# Substitutions in a minibinder against a YtkA-like domain-containing protein

The target is a YtkA-like domain-containing protein from Desulfobulbaceae.

Target sequence: MKRTLITSAILALLSLPAAAPAQSANDHSGHAMDHGSMAMNPAKTIMLGEQTVEGIKGMAHLNDVGAMMAQMGQKENYHFMIMFSDVKTGAAIEQGTVAVKIIDPKTSQPGEAIALMGMGNHFGADIVLPAKGEYHFQVGSKLSDGTKRQFTFHYTVQ

Starting binder sequence: MRDYRGRSREEVLRLAERLIRRFSREFGIDLSDPFDAFTLASVLFYEFGQVFSLRDLYDIVRRMG

Structure prediction before any mutation:
Amino acid sequence: MKRTLITSAILALLSLPAAAPAQSANDHSGHAMDHGSMAMNPAKTIMLGEQTVEGIKGMAHLNDVGAMMAQMGQKENYHFMIMFSDVKTGAAIEQGTVAVKIIDPKTSQPGEAIALMGMGNHFGADIVLPAKGEYHFQVGSKLSDGTKRQFTFHYTVQ
Amino acid sequence: MRDYRGRSREEVLRLAERLIRRFSREFGIDLSDPFDAFTLASVLFYEFGQVFSLRDLYDIVRRMG
């Protein structure tokens, strides 16, 4: 079963607090049918929503990887992903050059572009969201049709 | 990135598989979910990137799911 888990306030930065109330498996959980008890999944996908630009739908997600990355001695705490599909045909767009700039709430300035690596039908990279606040993601793309498109998403780190 | 150049590829594969199982259990990662698989592969790349490409790690995770 390949189920996207709910994006809840409990899952944002708070994989640890979500773990406290959720020692049971759940059917919503991407774990999920299949659980006799629900465990809160700290790496659960946080849905950032979708945006359609010039016939292409971009759907973005975050996973909280902070606890795993800490075991690797790394600062990255989220994995950012985006998928693209053609609105007319529904077909996934798996080729292109894609990057994200992150606007930090402390500076309101975009950081350097971070290249997103293609893997299957996703483009993704590990990122650092170091403080509380509302981050904006400016995704630049040049997909297989050669057209440049920008998609914008946001996420508030509690 | 850990230096595994003195180990066989098979030895490093067994290490990666053990870490994948541990992280799946500890963090509730669904190895059959492509989002989780990509996420986990990118984390593993910091440990195993001298031996396995990001694609290799993704494929390893997917076949274990």
């Amino acid at each position: 079963m390949k189920r996207t888990l709910i994006t809840s306030a409990i899952l944002a930065l708070l994989s640890l607090p979500a773990a406290a109330p959720a020692q049971s498996a759940n059917d919503h959980s991407g774990h999920a049918m299949d659980h006799g008890s629900m465990a809160m999944n700290p790496a659960k996908t946080i849905m950032l929503g979708e945006q359609t630009v010039e016939g292409i739908k971009g759907m973005a997600h975050l996973n909280d990887v902070g606890a795993m990355m800490a075991q690797m001695g790394q600062k990255e705490n989220y994995h950012f992903m985006i998928m693209f599909s053609d609105v007319k045909t529904g077909a996934a767009i798996e080729q292109g050059t894609v990057a994200v700039k992150i606007i930090d709430p402390k500076t309101s300035q975009p950081g350097e572009a971070i290249a997103l690596m293609g893997m299957g039908n996703h483009f993704g990279a590990d990122i650092v969201l170091p403080a509380k606040g509302e981050y904006h993601f400016q995704v630049g793309s040049k997909l297989s049709d050669g057209t440049k498109r920008q998609f914008t998403f946001h996420y508030t780190v509690q | 990135m850990r230096d595994y150049r003195g180990r066989s590829r098979e030895e490093v594969l067994r290490l990666a598989e053990r870490l994948i199982r541990r992280f799946s259990r500890e963090f509730g990662i669904d190895l059959s979910d492509p989002f989780d698989a990509f996420t986990l592969a990118s984390v593993l790349f910091y440990e195993f990137g001298q031996v396995f490409s990001l694609r290799d790690l993704y494929d390893i995770v997917r076949r274990m799911g």

All structures and binding outcomes described here are computed predictions rather than measurements.

## Design 1: P34A/D36L

P34A/D36L is predicted to destabilize the complex greatly relative to the starting binder, which serves as the template. In binder helix 2, Pro34 grazes target His122, while Asp36 lightly touches target Asn41, Ala43, Thr45 and Asn63. The variant has no reliable pose. Losing proline's rigidity or replacing a charge with a hydrophobic group beside polar residues could be responsible.

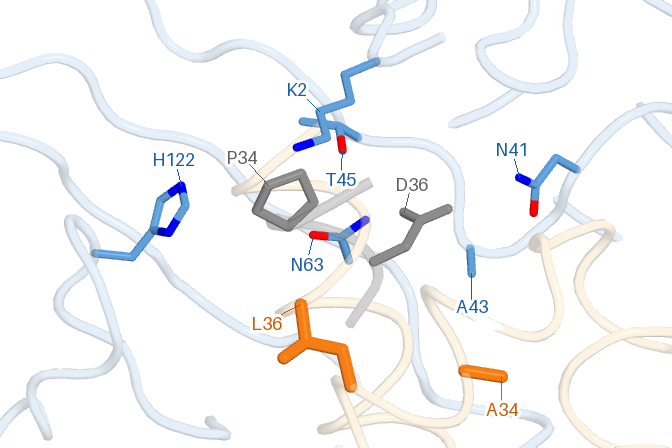
P34A/D36L overlaid on the template pose, with old side chains in gray, new ones in orange and target residues, including Asn41, Asn63 and His122, in blue. Here and below, any dashes link polar atoms that lie close in one sampled model; only those that persist from model to model count as bonds in the text.

## Design 2: Y58L

With Y58L in helix 3, predicted binding is reduced. Leucine packs against target Met119 as tyrosine does, but the pose shifts and binder Tyr46 gains contact with target Asp126. A broad aromatic ring may suit this methionine better than a smaller, branched side chain.

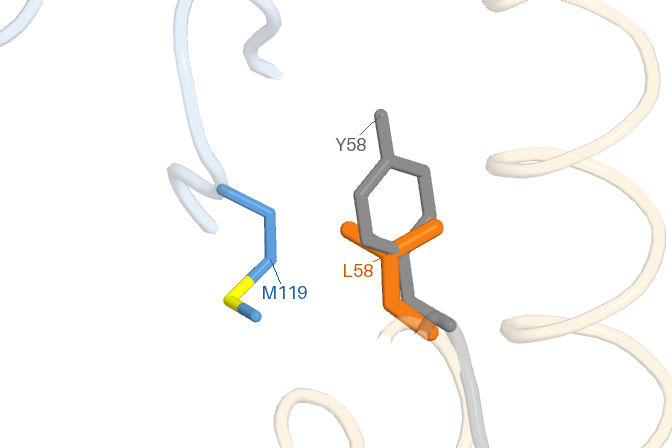
Y58L beside target Met119.

## Design 3: E26I/F27W

The predicted effect of E26I/F27W in helix 1 is strongly negative. In the template, Glu26 hydrogen-bonds to target Gln71 and Phe27 rests against target Pro42, Ala67 and Met68. The variant cannot be placed with confidence. Isoleucine cannot make the side-chain hydrogen bond and tryptophan may be too bulky, but their effects are not separated.

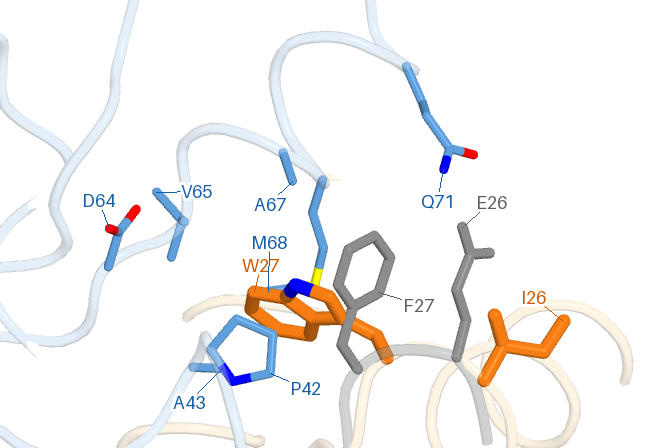
E26I/F27W overlaid on the template pose, near target Pro42, Ala67, Met68 and Gln71.

## Design 4: L19F

L19F sharply reduces predicted binding. Leu19, in binder helix 1, only brushes target Met72, and no dependable pose emerges with phenylalanine. So light a contact does not explain the loss, although the larger ring might disturb the binder's own packing.

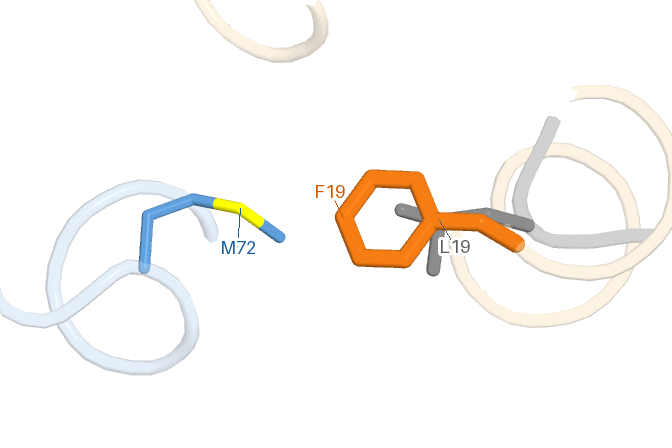
L19F overlaid on the template pose, beside target Met72.

## Design 5: F27L/F35V

Together, F27L/F35V are predicted to destabilize the complex severely. Binder Phe27 lies against target Pro42, Ala67 and Met68, and binder Phe35, in helix 2, against target His61, Met81, Met83 and His122. With both rings replaced by smaller aliphatic groups, the binder's placement is uncertain. Either substitution could account for the loss.

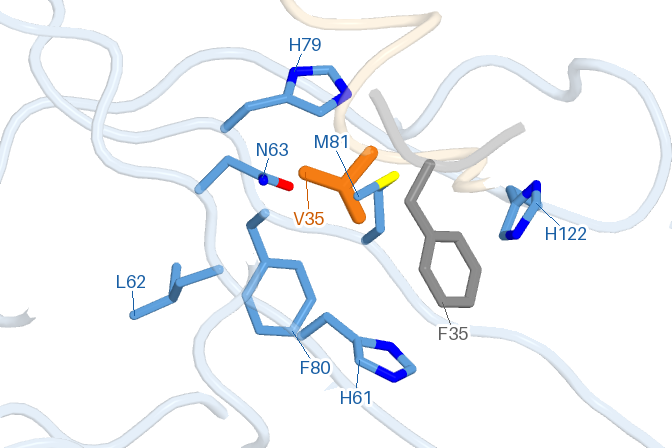
F35V overlaid on the template pose, among target His61, His79, Met81 and His122.

## Design 6: S8P

With S8P, predicted binding is improved, and this design becomes the template. Neither serine nor proline at this loop position makes lasting contact with the target, but binder Leu19 now packs against target Met72. Proline restricts backbone motion, so it may act indirectly by steadying helix 1.

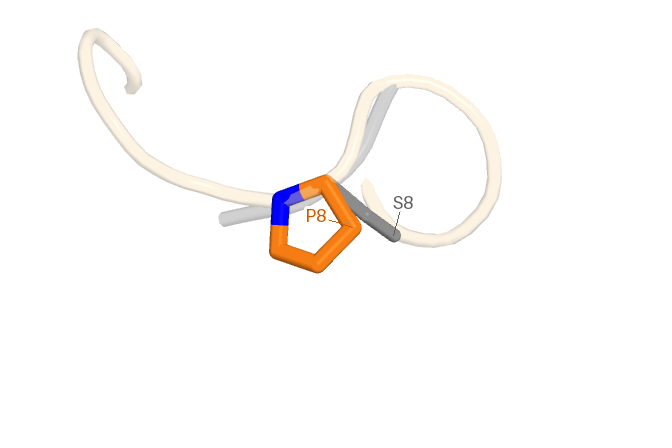
S8P with the previous binder overlaid on the new pose and no target residue near enough to show.

## Design 7: E26R

E26R has a strongly negative predicted effect. The glutamate's hydrogen bond to target Gln71 gives way to glancing contacts with target Met40 and Gln71. As the pose shifts, binder Arg22 also loses its bond to that glutamine, and binder Thr39 no longer packs against target Asn63. A second positive charge one helical turn from binder Arg22 may upset this polar cluster.

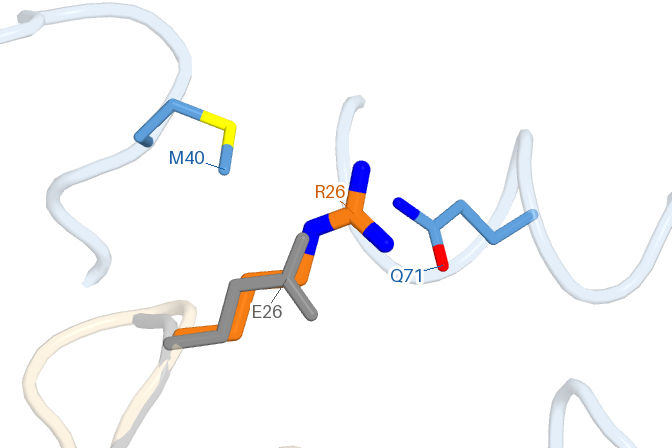
E26R near target Met40 and Gln71, with the template overlaid on the new pose.

## Design 8: T39V/Y46K

Under T39V/Y46K, both in helix 2, predicted binding falls steeply. Binder Thr39 sits against target Asn63 and His79, while binder Tyr46 contacts target Met69, Gln74, Glu76 and Asp126, hydrogen-bonding to the glutamate. The variant has no trustworthy pose. Although lysine would complement the nearby acids, the pair removes two hydroxyls and a ring, any of which may matter.

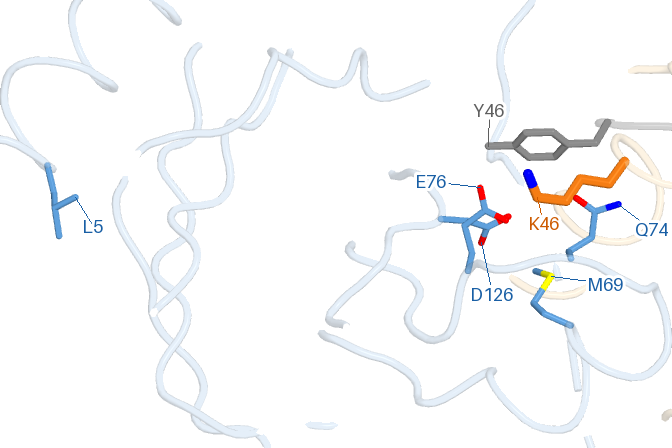
Y46K with target Met69, Gln74, Glu76 and Asp126.

## Design 9: E26Q/G49R

E26Q/G49R is predicted to destabilize the complex. Binder Gln26 retains the hydrogen bond to target Gln71, and loop position 49 has no persistent target contact as glycine or arginine. The contacts leave the result unexplained, though both substitutions shift the binder's charge in the positive direction.

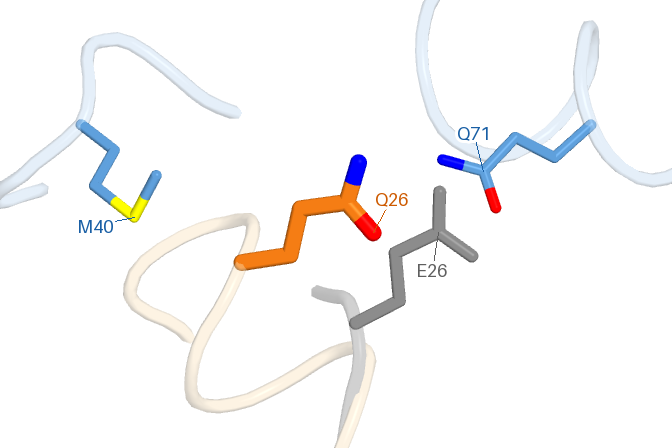
E26Q beside target Met40 and Gln71.

## Design 10: D3R/F27L

For D3R/F27L, predicted binding is greatly reduced. Binder loop position 3 makes no stable target contact before or after. Binder Phe27 covers target Ala67 and Met68, whereas leucine packs only against the methionine. Binder Leu19 and Glu26 lose their respective interactions with target Met72 and Gln71, although binder Pro34 gains packing against target His122. The missing ring is the likelier cause, but it is not tested alone.

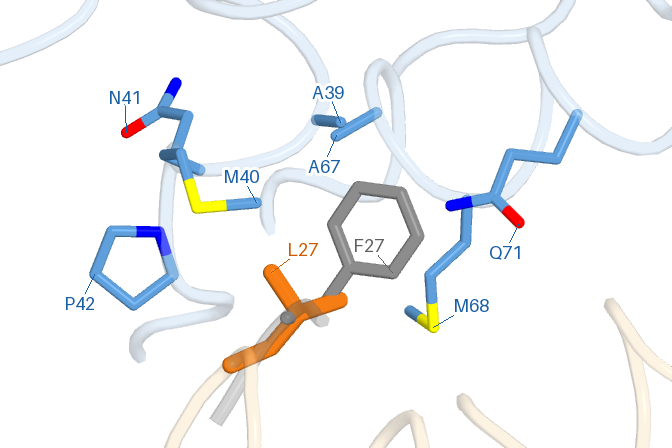
F27L among target Pro42, Ala67, Met68 and Gln71.

## Design 11: F45W

The predicted effect of F45W is negative. Phe45, in binder helix 2, just reaches target Arg3, and tryptophan makes no consistent target contact. The larger ring thus adds nothing to the interface, but the contacts offer no clear reason for the decline.

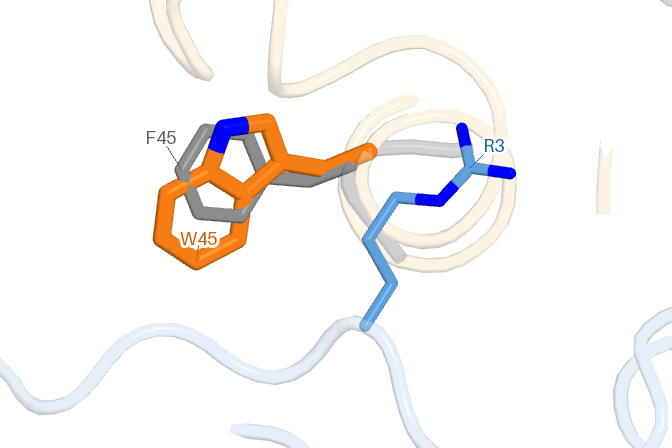
F45W near target Arg3.

## Design 12: F35A/G49R

F35A/G49R is predicted to stabilize the complex, and both substitutions join S8P in the template. Binder Ala35 keeps the contacts with target Met81 and His122 but gives up target His61, while position 49 still has no regular target partner. The pose shifts: binder Glu26 forms backbone-to-backbone hydrogen bonds with target Met40 and Asn41, and binder Phe27 packs against that asparagine. Less bulk at position 35 may let helix 1 settle against this target loop, although a contribution from G49R cannot be excluded.

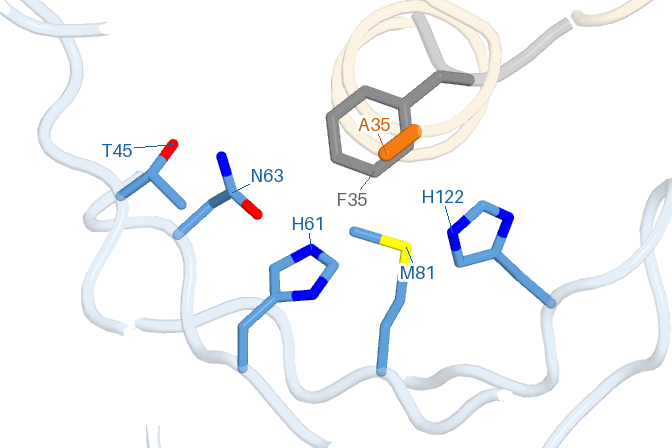
F35A with target His61, Met81 and His122.

## Design 13: R55Y

R55Y leaves predicted binding essentially unchanged, and the template is retained. Arg55, in binder helix 3, contacts target Met119, and tyrosine reaches target Met117 as well. However, the pose moves, and binder Glu26 loses its hydrogen bonds to target Met40, Asn41 and Gln71. The added packing and lost bonds may roughly cancel.

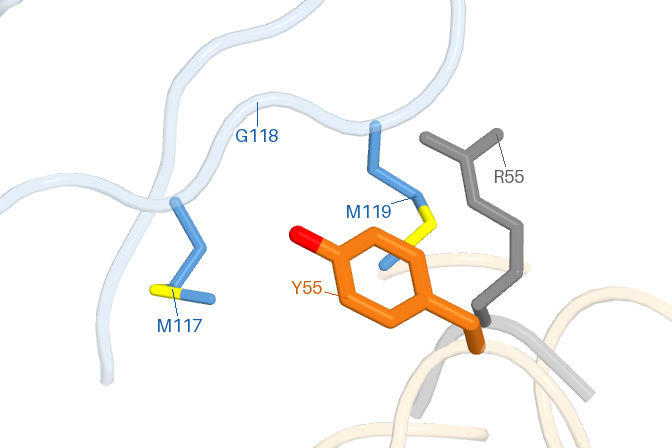
R55Y beside target Met117, Gly118 and Met119.

## Design 14: S42E

S42E in helix 2 is predicted to destabilize the complex greatly. Binder Ser42 hydrogen-bonds to target Asp126, whereas glutamate lies against target His79. Binder Tyr46 gains packing against the aspartate, but the altered pose breaks the Glu26 backbone bonds and Phe27 packing that link the binder to target Met40 and Asn41. Both extra length and repulsion between the acids are plausible causes.

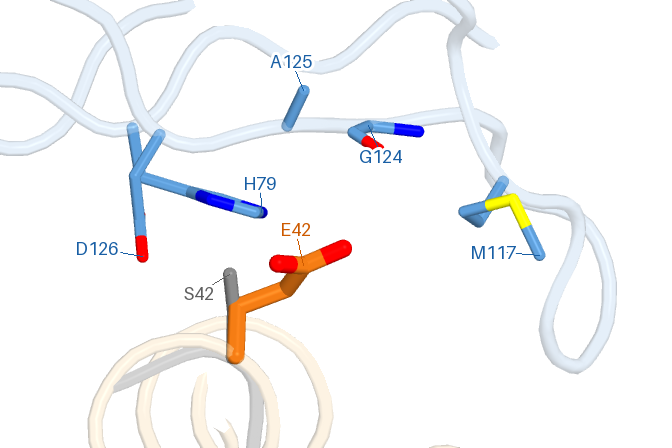
S42E near target His79, Met117 and Asp126, with the template overlaid on the new pose.

## Design 15: A35L

A35L lowers predicted binding. Leucine contacts target Met81 and His122 just as alanine does, yet the pose shifts. Binder Glu26 loses its backbone bonds to target Met40 and Asn41, and binder Phe27 its packing against the latter. This supports the inference that a very small residue at position 35 lets helix 1 engage that loop.

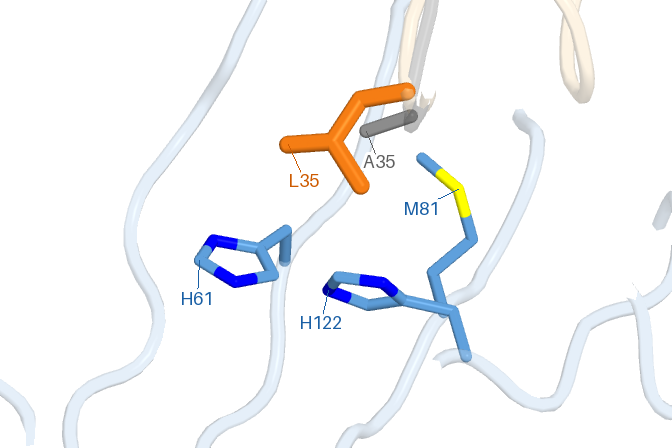
A35L among target His61, Met81 and His122.

## Design 16: S42F

With S42F, the predicted effect is strongly negative. The ring packs against target His79, Met117 and Gly124 but forfeits the hydrogen bond to target Asp126. As with S42E, the binder moves, gaining Tyr46 packing against the aspartate and losing the same contacts with target Met40 and Asn41. Since acidic and aromatic replacements fare alike, the site probably favors a small hydrogen-bond donor.

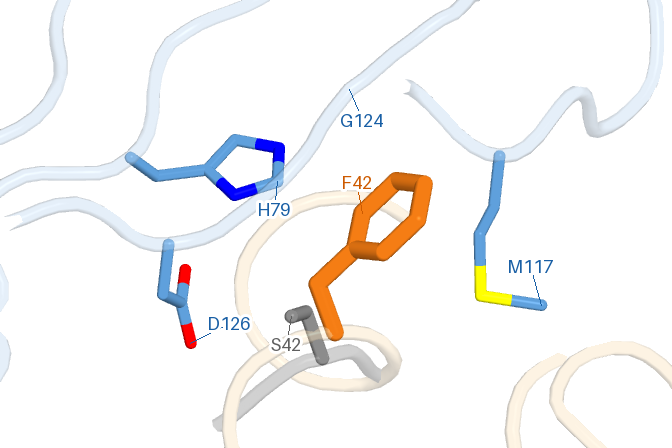
S42F with target His79, Met117, Gly124 and Asp126.

## Design 17: F27I/Y46F

F27I/Y46F brings a large drop in predicted binding. Binder Phe27 contacts target Asn41, Ala67 and Met68 and shares a backbone hydrogen bond with target Ala43. Isoleucine instead contacts target Pro42 and Met68, with a backbone bond to target Asn41. Binder Phe46 preserves the tyrosine's packing but can only touch target Asp126, lacking the hydroxyl to bond with it. In the shifted pose, binder Glu26 loses its bonds to target Met40, Asn41 and Gln71. Either substitution may contribute.

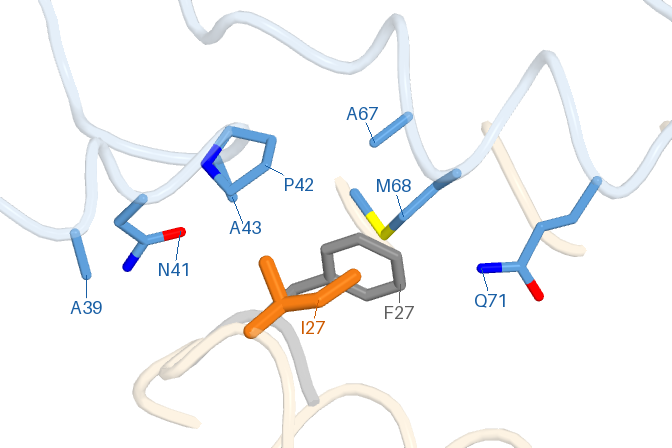
F27I among target Asn41, Pro42, Ala43, Ala67 and Met68.

## The final design and what the target favors

The best binder is design 12, which carries S8P/F35A/G49R and has greatly improved predicted binding over the start.

Final sequence: MRDYRGRPREEVLRLAERLIRRFSREFGIDLSDPADAFTLASVLFYEFRQVFSLRDLYDIVRRMG

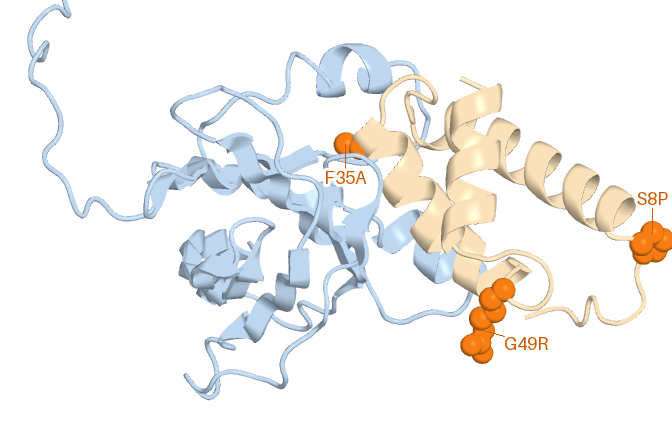
The final complex, with the target in pale blue, the binder in pale orange and the S8P/F35A/G49R side chains as orange spheres.

The predictions favor hydrophobic coverage of the target's methionines. Binder Phe23, Phe27, Ile29 and Val43 surround target Met68, while binder Leu54, Arg55 and Tyr58 meet target Met119. Binder Phe38 spans the target strands bearing His79, Met81, Met117 and His122, although it is never varied. Aromatic rings appear preferable at binder positions 58 and 27, with the evidence for 27 coming only from paired substitutions.

The favored polar contacts join binder Arg22 and Glu26 to target Gln71, and the hydroxyls of binder Ser42 and Tyr46 to target Asp126. The models also prefer proline at binder position 8 and alanine at 35, the latter tested only alongside Arg49 and accompanied by backbone pairing with target Met40 and Asn41. On the binder, they disfavor bulky or acidic residues at 42, arginine at 26, leucine in place of Ala35, and the larger side chains tried at 19 and 45.